# Exploring antibody mutations against a glycosyl transferase domain protein

The target is a glycosyl transferase family 3 N-terminal domain-containing protein from the Parcubacteria group.

Target sequence: MGHPFAKMFETALSKSTPTDNAVLTEAMRLLGKGYSPEEIFSVLERMSHGRLDDDETEILVEAVEEFETYRP

Starting antibody Fv, numbered sequentially along each chain: VH: EVQLVESGGGLIQPGGSLRLSCSASEFTSGIITETWVRQAPGKGLEWVSIIDHGGYTYYADSVKGRFSISRDDSRNTLYLQMNSLRAEDTAVYYCARDEFDGNSDGEDTDFDIWGQGTMVTVSS VL: QSALTQPPSASGSPGQSVTISCTGTRSAMGKGLFISWYQQHPGKAPKLIISENSKRPSGVPARFSGSKSGNRASLTVSGLQTEDEADYYCSSYDVKEQRKVFGTGTKVTVL

All structures and mutation effects described here are computed, not measured in experiments.

## 1. VH N103D

VH N103D, in CDR-H3, is predicted to be tolerated, with little change from the starting design, which remains the parent. The asparagine rests against target K7 and hydrogen-bonds to it, whereas aspartate forms a salt bridge. Exchanging one polar interaction with this lysine for another apparently offers no net gain.

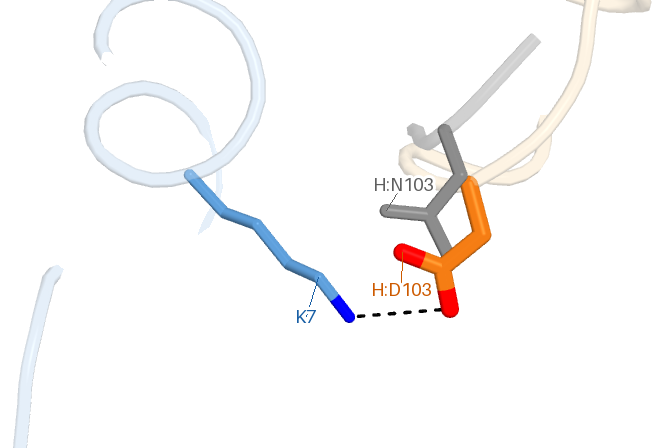
VH N103D beside target K7, with the old side chain in gray, the new one in orange and the target in blue. Each close-up shows one of several predicted models, with close polar atoms joined by dashes; the text follows the consensus of the predictions, so the two can differ.

## 2. VH G102P

The CDR-H3 mutation VH G102P comes out ahead in the prediction, and this candidate becomes the parent. Glycine only grazes target M8, while proline sits against both target P4 and M8. Its ring supplies nonpolar surface and may stiffen the loop. These benefits seem to outweigh two losses: the VL L33 contact with target M28 and the VL Q98 hydrogen bond to the target Y70 backbone.

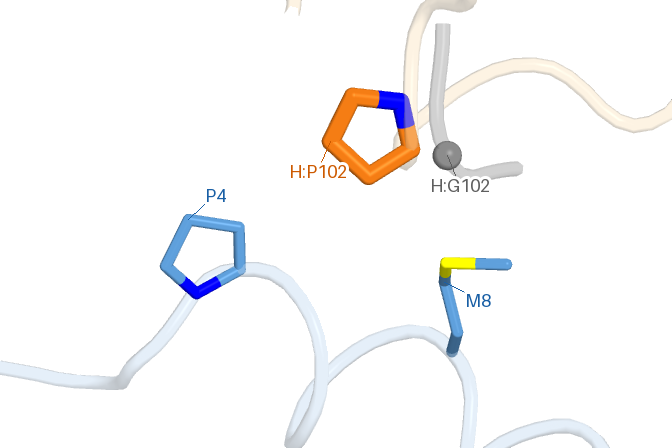
VH G102P with target P4 and M8.

## 3. VH I31H

With VH I31H in CDR-H1, the candidate scores below the parent and is set aside. Isoleucine touches target P4 and Y35, but histidine keeps only P4. VH P102 also loses target M8, and VH Y58 loses target G34 and Y35, despite gains elsewhere. A branched hydrocarbon probably fits between the proline and tyrosine rings better than a polar imidazole does.

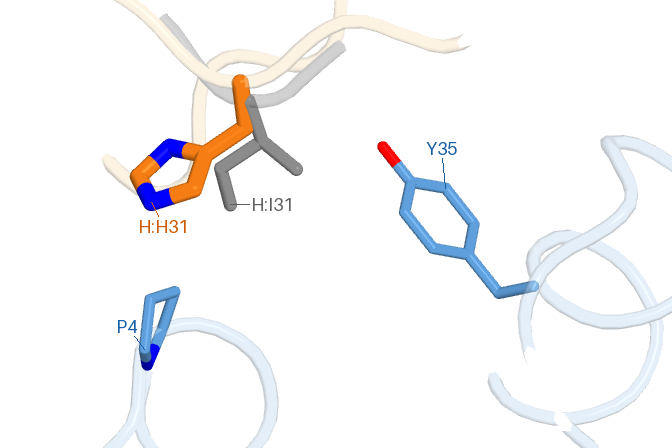
VH I31H with target P4 and Y35.

## 4. VL Q98K

VL Q98K, in CDR-L3, gives a poorer predicted binder and is not kept. Glutamine lies against target P72. Lysine instead contacts target Y70 and hydrogen-bonds to the backbone of Y70 and R71. Meanwhile, VH Y58 loses target G34 and VL Y93 loses target G32, so the new bonds may come at the expense of the fit elsewhere.

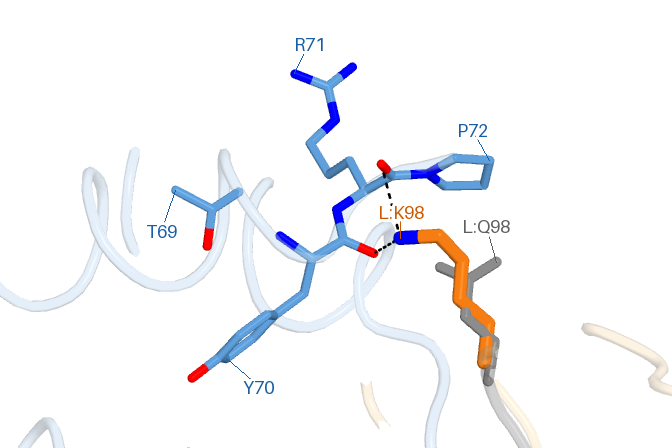
VL Q98K with target T69, Y70, R71 and P72.

## 5. VH F111K

The candidate carrying VH F111K in CDR-H3 scores far above the parent and replaces it. Phenylalanine makes only glancing contact with target K33, and lysine has no persistent target contact, so direct interactions do not explain the gain.

The effect may be indirect. VH I31 now reaches target F5, while VH T33 hydrogen-bonds to the target K33 backbone and rests against target Y35. Hydrogen bonds from VH Y58 and T109 to the target disappear. One reading is that the mutation lets CDR-H1 settle more snugly.

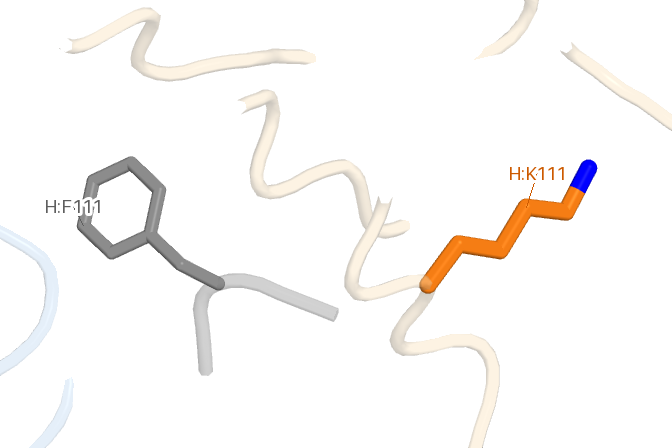
VH F111K, with the old binder overlaid on the new pose and no target residue near enough to draw.

## 6. VH D52S

In CDR-H2, VH D52S is predicted to be damaging, so aspartate stays. Both residues touch target Y35, but only aspartate hydrogen-bonds to the target S36 backbone. Serine removes a negative charge near target E39, yet the lost bond appears to matter more than any relief from repulsion.

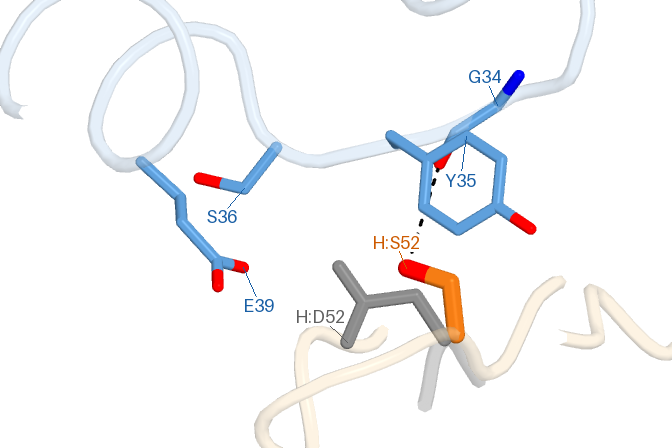
VH D52S with target G34, Y35, S36 and E39.

## 7. VL Q98F

VL Q98F comes out behind in the prediction and is dropped. Phenylalanine retains glutamine's contact with target P72 and adds Y70 and R71. However, VL K31 loses its backbone hydrogen bond to target Y70, and VL L33 loses contact with the same tyrosine. As with lysine, a longer or bulkier side chain here may gain contacts by disturbing others.

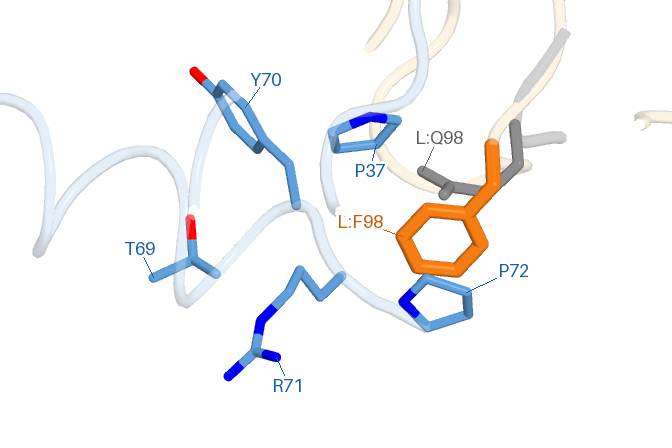
VL Q98F with target P37, T69, Y70, R71 and P72.

## 8. VH T33S

The CDR-H1 mutation VH T33S yields a far poorer predicted binder, and the parent stands. Serine preserves the hydrogen bond to the target K33 backbone and the contact with target Y35, even adding a backbone hydrogen bond to the latter. VH Y56 and Y58 gain contacts, while VH I31 loses target F5. Threonine's methyl group may help position the loop, but the contacts do not readily explain so large a drop.

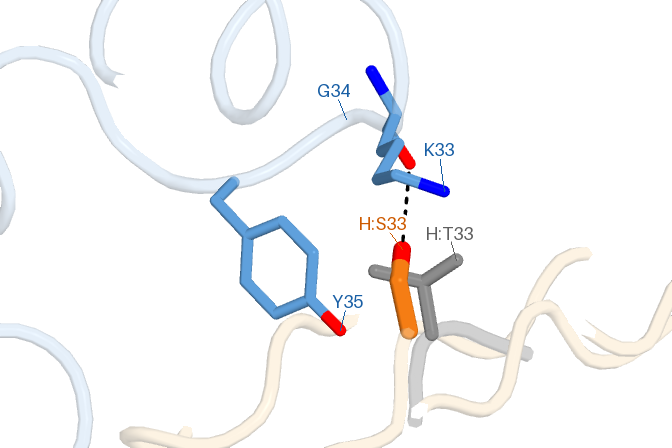
VH T33S with target K33, G34 and Y35.

## 9. VH P102S

VH P102S scores below the parent, so proline is retained. Serine touches target P4 but no longer M8, and the antibody shifts on the target. New contacts form with target S36 and E38, while VH I32 and T33 lose their hydrogen bonds to target Y35 and K33, respectively. This supports the idea that proline both covers a nonpolar patch and steadies the binding geometry.

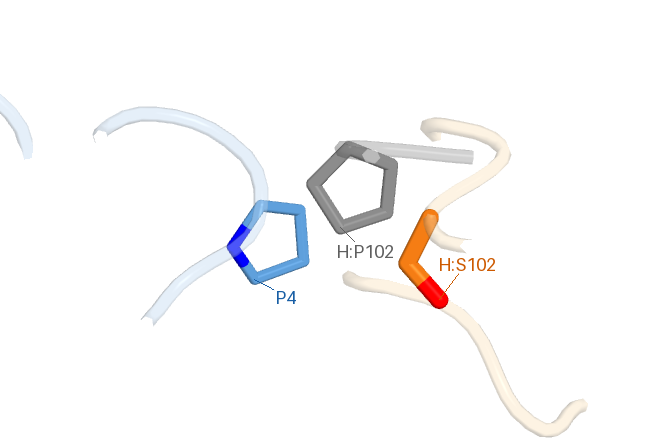
VH P102S with target P4, the old binder overlaid on the new pose.

## 10. VH T33Y

The prediction puts VH T33Y far behind the parent, and it is discarded. Tyrosine lies against target G34 and Y35 but lacks threonine's hydrogen bond to the target K33 backbone. The neighboring VH I32 also loses its backbone bond to target Y35. With both serine and tyrosine faring badly, this position seems to need threonine's particular size and branching as well as a hydroxyl.

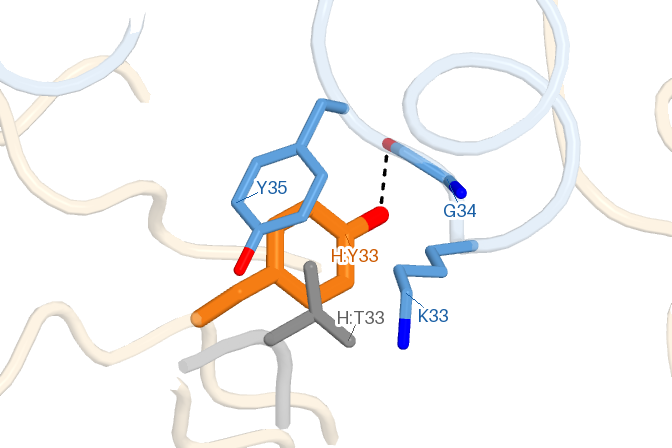
VH T33Y with target K33, G34 and Y35.

## 11. VL Y93L

VL Y93L, in CDR-L3, scores about level with the parent and is not carried forward. Tyrosine rests on target L31, whereas leucine only brushes target L31, G32 and G34. Elsewhere, VH Y58 gains a hydrogen bond as VH I50 and D98 lose some packing. Either these changes balance out or the aromatic ring contributes little.

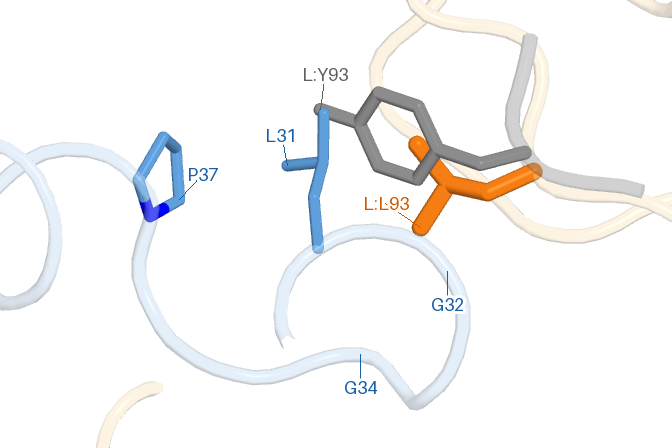
VL Y93L with target L31, G32, G34 and P37.

## 12. VL V95T

Also in CDR-L3, VL V95T is predicted to be neutral, leaving the parent unchanged. Valine and threonine both contact target Y70. They have similar branched shapes, which suggests that shape matters more than polarity here.

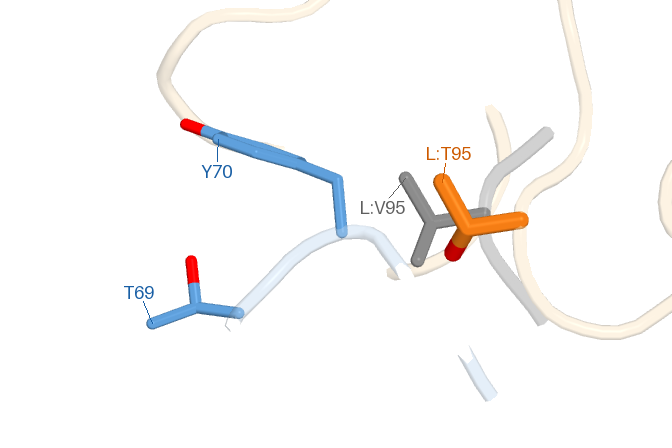
VL V95T with target T69 and Y70.

## 13. VL L33N

The candidate with VL L33N in CDR-L1 is a poorer predicted binder and is rejected. Leucine sits against target Y70, while asparagine merely skims target M28. The backbone hydrogen bond between VL K31 and target Y70 also disappears. A hydrophobic side chain probably helps hold this loop against the tyrosine.

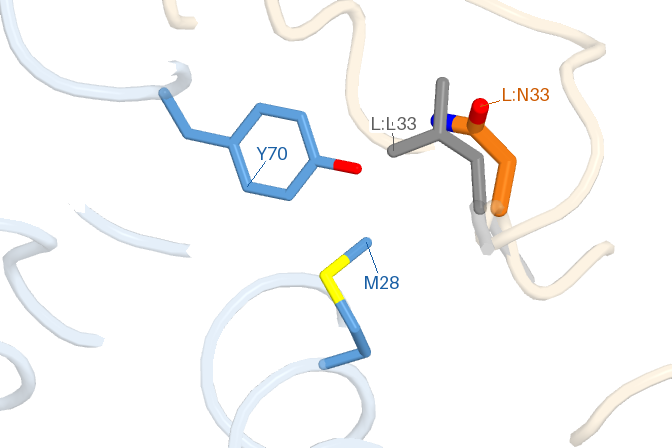
VL L33N with target M28 and Y70.

## 14. VH D52V

VH D52V comes out behind in the prediction and is not adopted. Valine maintains contact with target Y35, but its side chain cannot hydrogen-bond to the target S36 backbone. VH I32 and T33 lose their hydrogen bonds to the target too. Both serine and valine give up the bond to target S36, suggesting that it helps anchor this region.

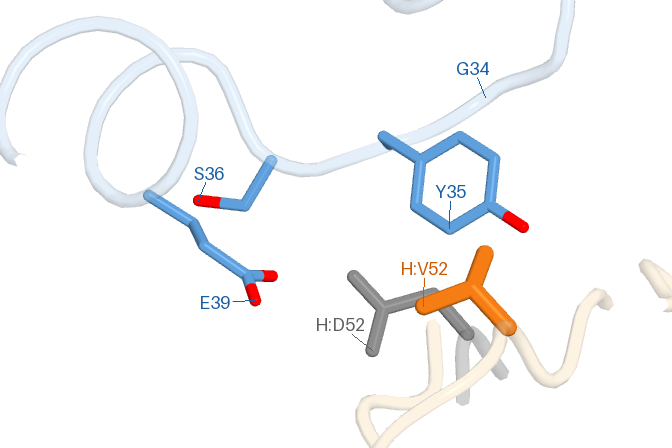
VH D52V with target G34, Y35, S36 and E39.

## 15. VL G32R

VL G32R, in CDR-L1, is predicted to be tolerated without being advantageous, so glycine remains. Glycine scarcely reaches target M28 and Y70. Arginine contacts both, adds target L24 and forms a salt bridge with target E66. The cost of ordering and desolvating a long charged side chain may cancel these gains.

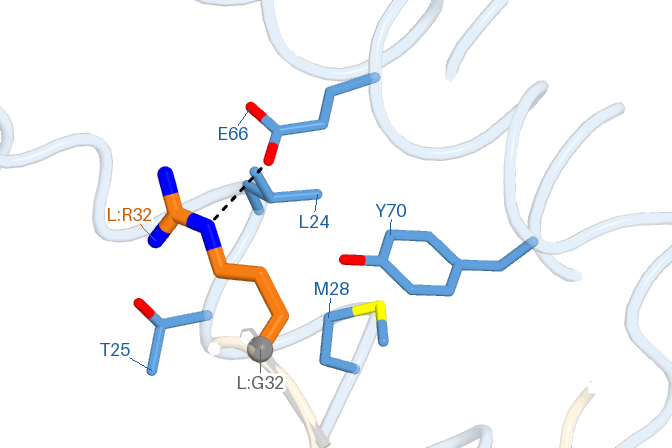
VL G32R with target L24, T25, M28, E66 and Y70.

## The final design and what the target favors

The best design combines VH G102P and VH F111K. It is a far better predicted binder than the starting antibody, and its interface is modelled with confidence.

Final sequence: VH: EVQLVESGGGLIQPGGSLRLSCSASEFTSGIITETWVRQAPGKGLEWVSIIDHGGYTYYADSVKGRFSISRDDSRNTLYLQMNSLRAEDTAVYYCARDEFDPNSDGEDTDKDIWGQGTMVTVSS VL: QSALTQPPSASGSPGQSVTISCTGTRSAMGKGLFISWYQQHPGKAPKLIISENSKRPSGVPARFSGSKSGNRASLTVSGLQTEDEADYYCSSYDVKEQRKVFGTGTKVTVL

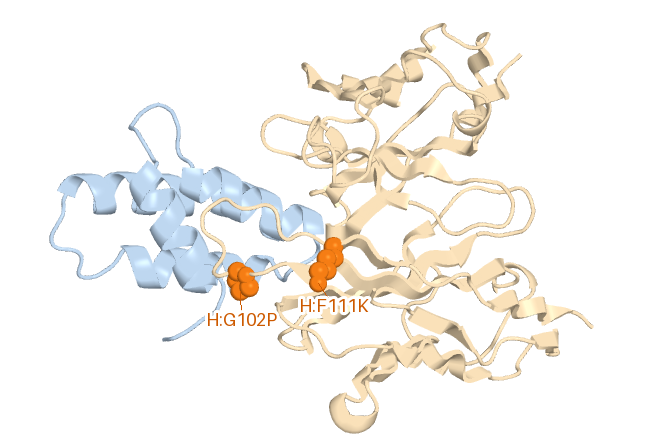
The whole final complex, with the target in pale blue, the binder in pale orange and the side chains that differ from the start as orange spheres.

The predictions favor a close fit to target K33 through S36. This calls for threonine at VH 33 and aspartate at VH 52 to hydrogen-bond to the target backbone, with hydrophobic VH I31 against target P4, F5 and Y35. In CDR-H3, they favor proline at VH 102 against target P4 and M8, and lysine over phenylalanine at VH 111, probably for indirect reasons. Near target Y70 and P72, they prefer nonpolar VL L33 and the neutral amide of VL Q98.

Aromatic VH F100 and VL F34 also carry the modelled interface, as do salt bridges from VH D98, VH D110 and VL E52 to the target's R29 and K33 patch, although no candidate tests these positions. There is some latitude at VH 103 and at VL 32, 93 and 95.

The predictions argue against shrinking or enlarging VH T33, sacrificing the VH D52 hydrogen bond to remove a charge, putting polar residues at VH 31, VH 102 or VL 33, and adding length or bulk at VL 98. They favor new contacts only when the surrounding fit holds up, and even then a gain is not assured.